The target was a bacterial DUF3795 domain-containing protein.

Target sequence: MDTGWLAACGLDCGPCEIRLAPADEVAARVVVDWFRSQGWLAEGEGMAQVLDRKMYCTGCLGSRETHWSADCWILTCCVDQRGHDNCAQCERFPCPRLVDWARQNEGYGAALARLQRLHAGSGMPPA

Starting nanobody, numbered sequentially along the chain: QVQLVESGGRLVQTGGSLRLSCAASGDTPGIFRFGWFRQAPGKEREFVAAIKGSNKRAYYADSVAGRFTISRDNAKNTVALQMNSLKPEDTAIYYCAALGPGMGQRGTHYWGQGTQVTVSS

Here is the predicted structure of the unmutated complex.
């Protein structure tokens, strides 16, 4: 439990505005503007509503009440069932389901690639 | 990926009630929020109600608070909107929506095709 703000799926949550918003005014502005632009906040609503409605994230190793994906299968499998910090620590890495998930968009692909680099570094064979 | 299909829209009288349903399929456990939006003729789409993917916390636009109730049945993968005390200004196409996991690429919206609700005066 020592990879900073790396998600179970390999997303880098360190610079993520959704995670930073409760404590960082610049990130809060980004998040509020984004939710307004998407229609999930009204013009007069702001960070007070984000906090009250739990529209932020405290990471995969934090509370499930304040996790972005409330029923995330990656989180459930990796952290809750197998006791890992991220999928790169799994003996089955990279499993077919995770690979299929990573193909949904470029950001998820980058997350898988990050885990692949971690996995390779941890399992270096004897020279 | 998530697919959303609405049903239940119809003509009702002022003061009446109506229940909309949204069938969700695909990777719904990864959804952050389910919601209902509506678009009246000549107006922009507006937020109506949302429920967190875990089915516990709901919130509403001021214009419908106390009259509308959003609910989710995870076992059936459905999201419902119970609409009571309907007014002519509730006339609109109602859209089921889902906000996917994450922000940016992670915050992809999924939209249904819409269902027409008409409230006669």
């Amino acid at each position: 439990m020592d990879t900073g703000w790396l998600a179970a799926c390999g997303l880098d949550c360190g610079p993520c505005e959704i995670r930073l918003a409760p404590a960082d005014e610049v990130a809060a502005r980004v998040v509020v503007d984004w939710f307004r632009s998407q229609g999930w906040l009204a013009e007069g609503e702001g960070m007070a509503q984000v906090l009250d409605r739990k529209m932020y994230c405290t990471g995969c190793l934090g509370s499930r009440e304040t996790h972005w994906s409330a029923d995330c299968w990656i989180l459930t499998c990796c952290v809750d069932q197998r006791g890992h910090d991220n999928c790169a620590q799994c003996e089955r890495f990279p499993c077919p389901r995770l690979v299929d998930w990573a193909r949904q968009n470029e950001g998820y692909g980058a997350a898988l690639a990050r885990l692949q680099r971690l996995h390779a570094g941890s399992g270096m064979p004897p020279a | 990926q998530v697919q959303l299909v609405e049903s239940g829209g119809r003509l009702v009288q002022t003061g009446g009630s109506l229940r909309l349903s949204c069938a969700a399929s695909g990777d719904t456990p990864g959804i952050f929020r389910f919601g209902w939006f509506r678009q009246a003729p000549g107006k922009e789409r507006e937020f109506v109600a949302a429920i967190k993917g875990s089915n516990k916390r709901a919130y509403y636009a001021d214009s419908v608070a106390g009259r509308f109730t959003i609910s989710r049945d995870n076992a059936k993968n459905t999201v419902a909107l119970q609409m009571n005390s309907l007014k002519p200004e509730d006339t609109a196409i109602y859209y089921c929506a889902a906000l996917g996991p994450g922000m940016g690429q992670r915050g992809t919206h999924y939209w249904g095709q819409g269902t027409q609700v008409t409230v006669s005066s």

All structures and binding outcomes here were computed, not measured in an assay.

With L99F/M103L in CDR3, the binder's hold on the target was predicted to loosen greatly. Binder L99 had rested against target W34, W40 and W68, and binder M103 against target I18 and W34. The variant could not be placed reliably. Phenylalanine may have crowded the tryptophans, though either substitution could have been responsible.

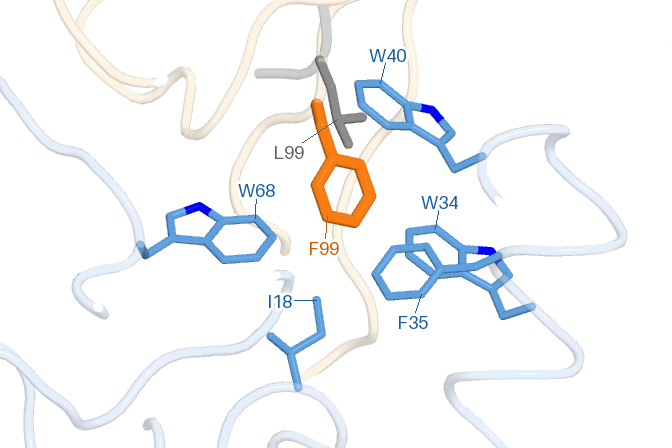
Binder L99F with target W34, W40 and W68 (old side chain gray, new one orange, target residues blue). Throughout, dashed lines are the polar contacts of just the one model drawn; the description keeps to bonds found in a majority of the models.

Relative to the starting baseline, K52N/G107L seemed to favor complex formation in the model. In CDR2, the shorter asparagine hydrogen-bonded to the backbone of target R53 instead of E65. In CDR3, where glycine had only grazed target W34, leucine nestled against target I18, W34, F35 and W68. Covering this hydrophobic patch plausibly helped, although neither substitution was tested alone. The pair became the baseline.

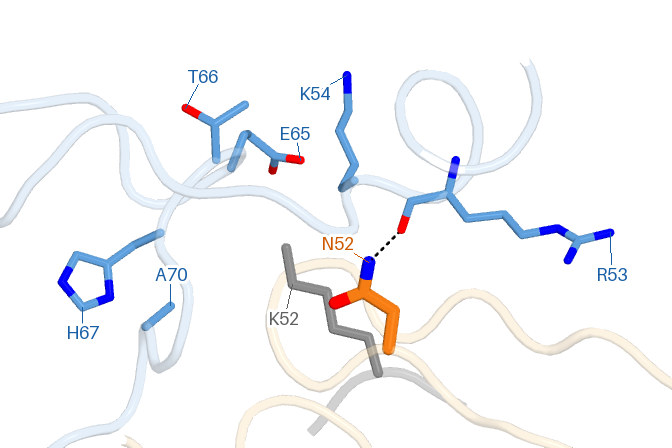
Binder K52N with target R53, K54 and E65.

For T28R/A98E, the predicted effect on binding was strongly unfavorable. Binder T28 in CDR1 and A98 in CDR3 had just brushed target W73 and W40, respectively. No dependable pose emerged, perhaps because long, charged side chains were hard to accommodate there.

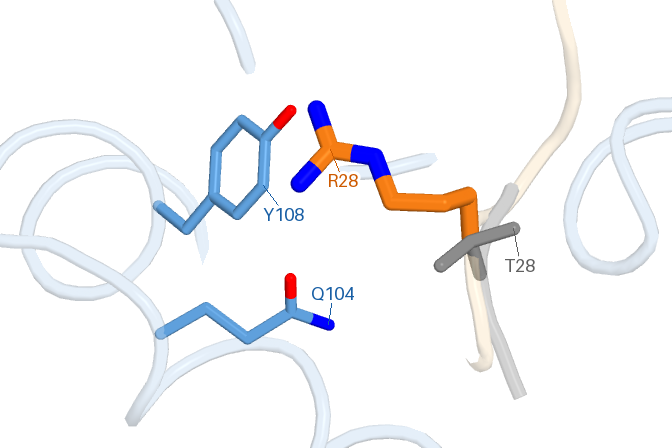
Binder T28R with target Q104 and Y108.

Given H109Q in CDR3, the binder's grip was expected to stay about the same. Glutamine kept histidine's hydrogen bonds to target Q38 and W40, while trading packing against W40 for packing against W34. Either polar side chain apparently served, and the baseline was unchanged.

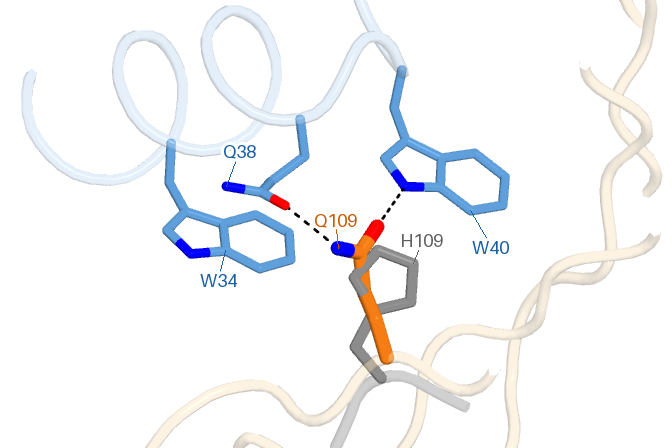
Binder H109Q with target W34, Q38 and W40.

Against the baseline, G30D/G104D was predicted to disfavor complex formation. Binder G30 in CDR1 had lain lightly against target S69 and D71 through W73, and G104 in CDR3 near target C16 and E17. The pose shifted: binder D30 hydrogen-bonded to target W101, while D104 found no lasting partner. Adding negative charge near acidic target residues may have been costly.

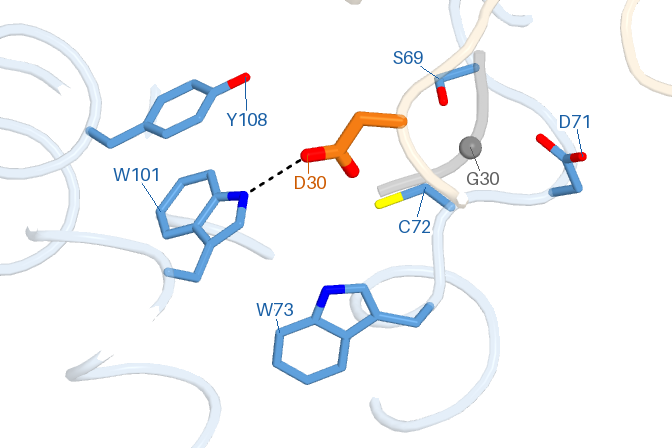
Binder G30D with target D71, W73 and W101.

The computed effect of F32L/R33K, both in CDR1, was unfavorable. Leucine only skimmed target W68, which phenylalanine had pressed against. Lysine lay against target M55 and W68 rather than W40, and hydrogen-bonded to the backbone of target K54 rather than R53. Losing either the aromatic ring or arginine's broad hydrogen-bonding group could have mattered.

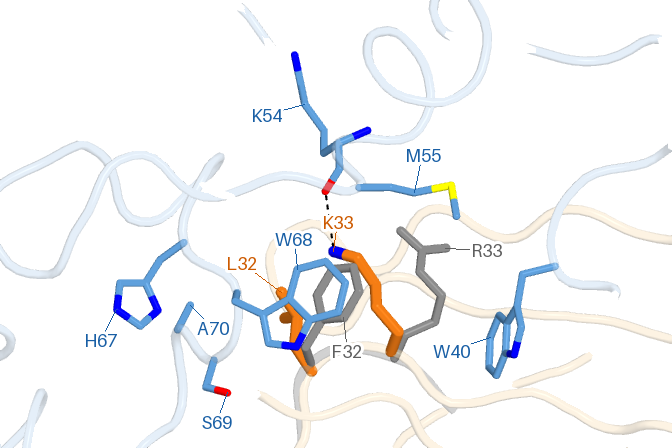
Binder F32L/R33K with target W40, K54, M55 and W68.

With S54E/G102A, the modelled hold weakened sharply. Binder S54 in CDR2 had hydrogen-bonded to the backbone of target H67, whereas G102 in CDR3 had no consistent contact. The variant had no trustworthy placement. Glutamate may have been repelled by nearby target acids, or alanine may have restricted the loop.

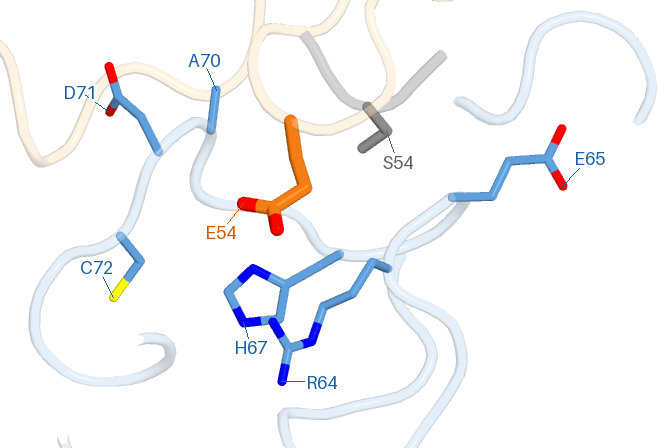
Binder S54E with target E65, H67 and D71.

Compared with the baseline, P29N/G104D appeared to disfavor the predicted complex. In CDR1, asparagine exchanged proline's contact with target W101 for contacts with target S69, C72 and W73, including hydrogen bonds. Binder D104 again lacked a stable partner, and binder M103 and L107 lost target L11 and I18, respectively. Two setbacks sharing G104D cast suspicion on it without isolating it.

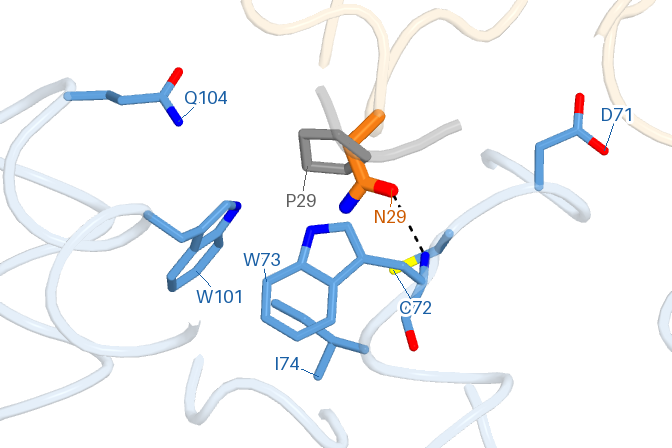
Binder P29N with target C72, W73 and W101.

For L99A, the predicted effect on binding was favorable. Leucine had contacted target W34, F35, W40 and W68. Alanine kept W34 and W40, and its backbone hydrogen-bonded to W68. The pose shifted, bringing binder I31 against target Y108 and binder P101 against target I18. The smaller side chain probably let CDR3 settle better among the aromatic rings, and it joined the baseline.

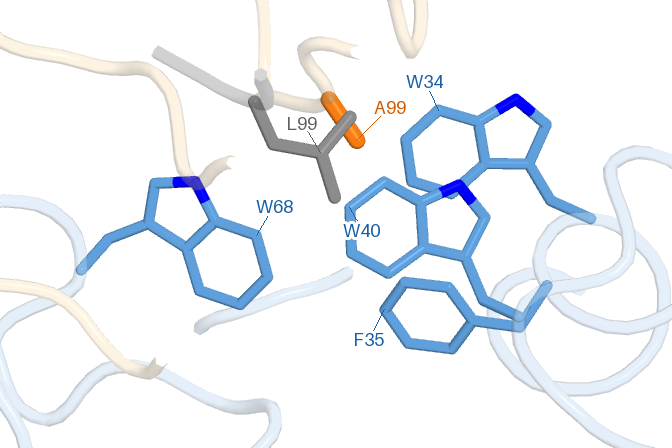
Binder L99A with target W34, F35, W40 and W68.

Once Y59T/P101V was introduced, the binder's hold was expected to loosen. In CDR2, threonine preserved tyrosine's contact with target R53. In CDR3, proline had fitted against target C16, I18 and W68, but valine reached only W68. The pose moved, and binder R33 lost hydrogen bonds to the backbone of target K54 and H67. Proline's fit and rigidity may have been missed.

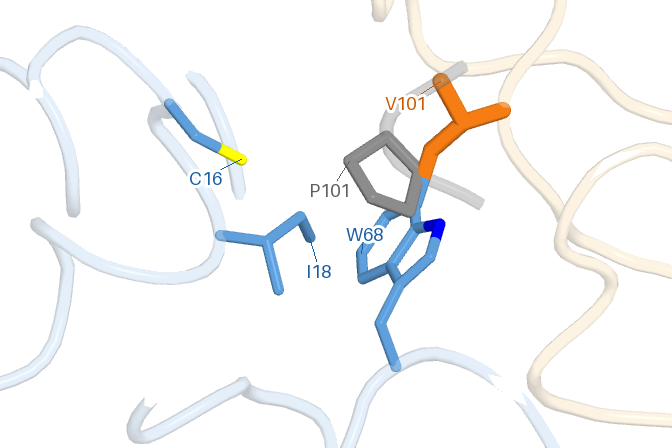
Binder P101V with target C16, I18 and W68.

Relative to the baseline, A99W was predicted to disfavor complex formation severely. Alanine had sat against target W34 and W40, and with tryptophan no credible pose was found. Together with the gain from L99A, this suggested that binder position 99 had little room.

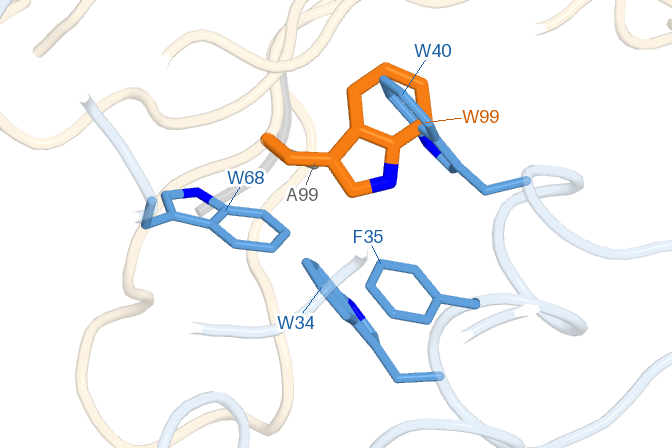
Binder A99W laid onto the earlier pose, with target W34, W40 and W68.

The modelled effect of G35Y/A97G was very unfavorable. Binder G35 in CDR1 and A97 in CDR3 had both lightly bordered target W40, and the variant's position was uncertain. Tyrosine may have occupied space that this tryptophan needed, although losing alanine's methyl group could also have contributed.

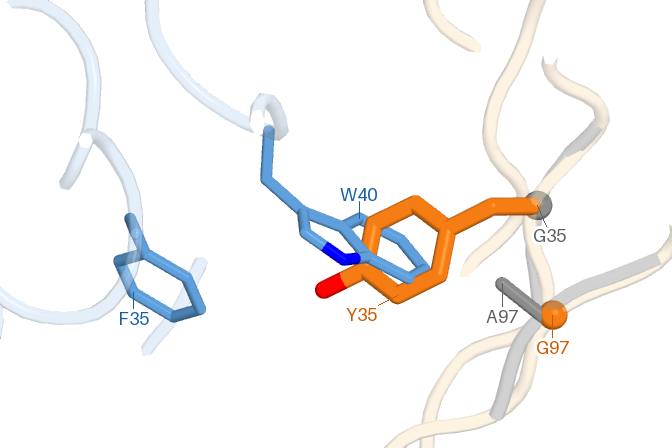
Binder G35Y/A97G laid onto the earlier pose, with target F35 and W40.

With F34Y/Y59L, the predicted grip slackened greatly. Binder F34 in CDR1 had made only glancing contact with target W40, while Y59 had lain against target R53. No reliable pose was obtained, and the old contacts did not explain so large a loss.

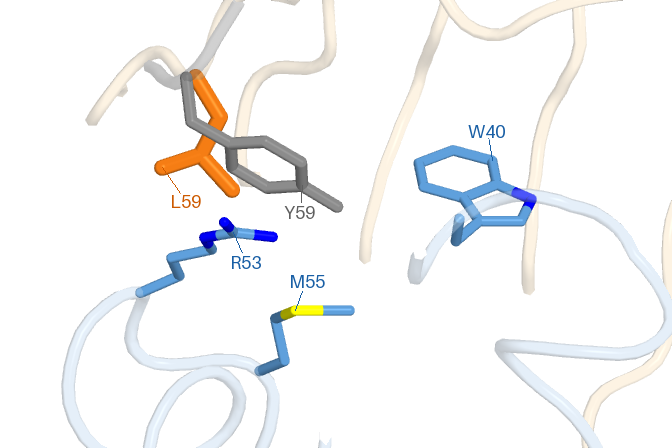
Binder Y59L laid onto the earlier pose, with target W40, R53 and M55.

Against the baseline, N52L/S54D in CDR2 seemed strongly to disfavor the computed complex. Leucine touched target R53 but could not reproduce asparagine's side-chain hydrogen bond to its backbone. Aspartate merely grazed target A70, where serine by then had no regular partner. Binder R33 also lost its bond to target H67. Both the missing bond at 52 and the acid at 54 were plausible causes.

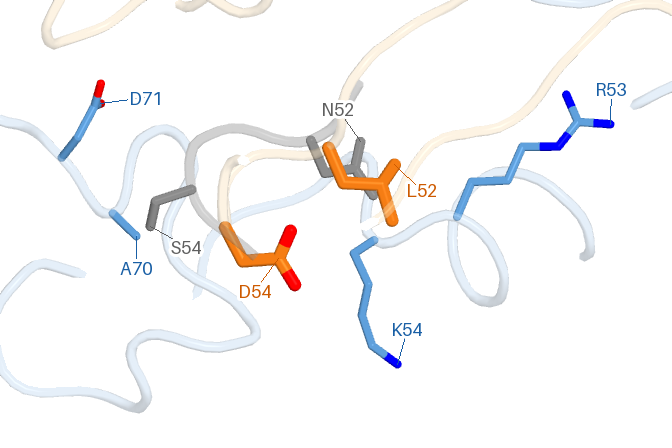
Binder N52L/S54D with target R53, A70 and D71.

For G100W in CDR3, the expected effect was highly unfavorable. Glycine had sat lightly against target I18, W34 and W68. Tryptophan instead reached target Y108, which binder I31 lost, and binder R33 gave up hydrogen bonds to the backbone of target H67 and W68. The bulky ring apparently disrupted more than it added.

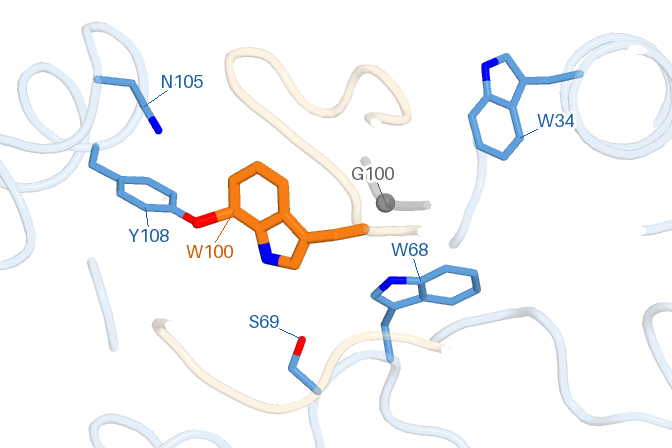
Binder G100W with target W34, W68 and Y108.

Given P29F/H109Q, the binder's hold was predicted to tighten greatly. Glutamine again hydrogen-bonded to target Q38 and W40 and leaned on W34. Neither proline nor phenylalanine at 29 had a persistent contact, but the pose shifted: binder D27 met target W101, and binder G30 formed backbone-to-backbone hydrogen bonds with target A70 and D71. Since H109Q alone had been neutral in an earlier baseline, replacing proline may have freed CDR1, though P29F was never isolated. Both were carried forward.

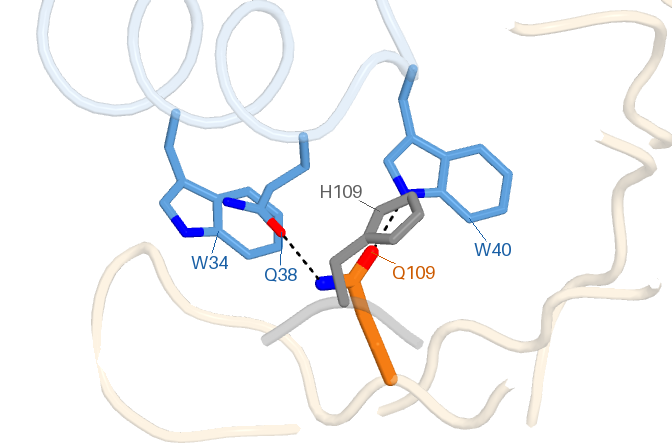
Binder H109Q with target W34, Q38 and W40.

Compared with that baseline, T28L/R33G was predicted to disfavor complex formation heavily. Arginine had lain against target W68 and hydrogen-bonded to the backbone of target K54, H67 and W68, whereas glycine only brushed target W40. Light contact at binder position 28 moved from target W101 to S69 and D71. In the shifted pose, binder D27 lost target W73, W101 and its salt bridge to R97. Removing arginine's network was the likelier cause.

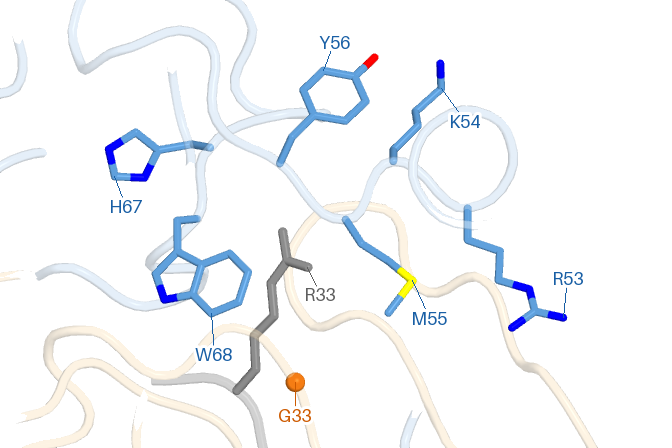
Binder R33G with target K54, H67 and W68.

The computed effect of R33V/A99Y was strongly unfavorable, and the variant could not be positioned with confidence. Valine could not supply arginine's side-chain hydrogen bonds, and tyrosine put bulk where alanine had fitted beside target W40 and W68. Either might have sufficed.

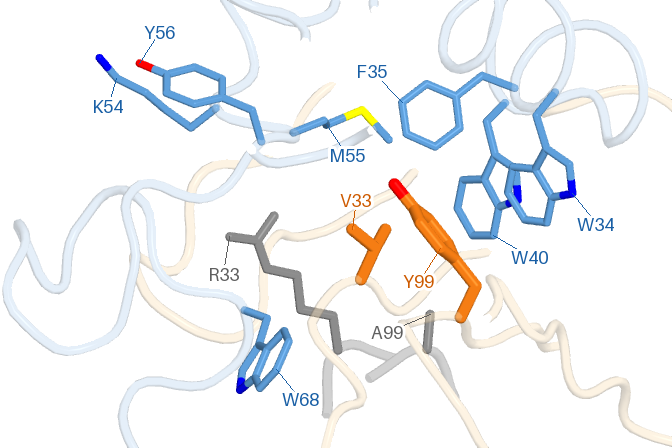
Binder R33V/A99Y with target W40, K54 and W68.

The best design carried P29F/K52N/L99A/G107L/H109Q. It was predicted to bind far better than the start, with a confidently modelled interface.

Final sequence: QVQLVESGGRLVQTGGSLRLSCAASGDTFGIFRFGWFRQAPGKEREFVAAINGSNKRAYYADSVAGRFTISRDNAKNTVALQMNSLKPEDTAIYYCAAAGPGMGQRLTQYWGQGTQVTVSS

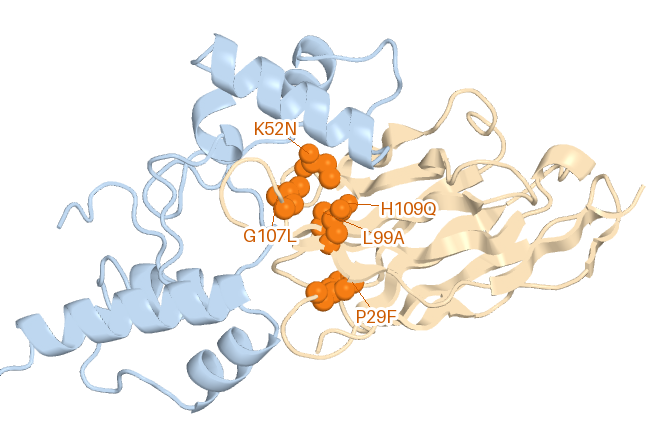
The final complex, with the target pale blue, the binder pale orange and side chains differing from the start as orange spheres.

Overall, the predictions favored a close hydrophobic fit around target W34, F35, W40 and W68. This meant alanine at binder position 99, glycine at 100 and leucine at 107, with binder F37, F47, A50 and A97 surrounding target W40. Polar side chains suited the adjoining sites: binder R33 and N52 bonded to the target's backbone, and either glutamine or histidine at 109 to target Q38 and W40. In CDR1, binder D27 paired with target R97, G30 lay along the target's backbone, and I31 and F32 covered target W101.

The clearest things to avoid were large aromatic side chains at binder positions 99 and 100. The predictions also argued against replacing binder R33 or adding acids at 30, 54, 98 or 104, although that evidence came only from paired substitutions.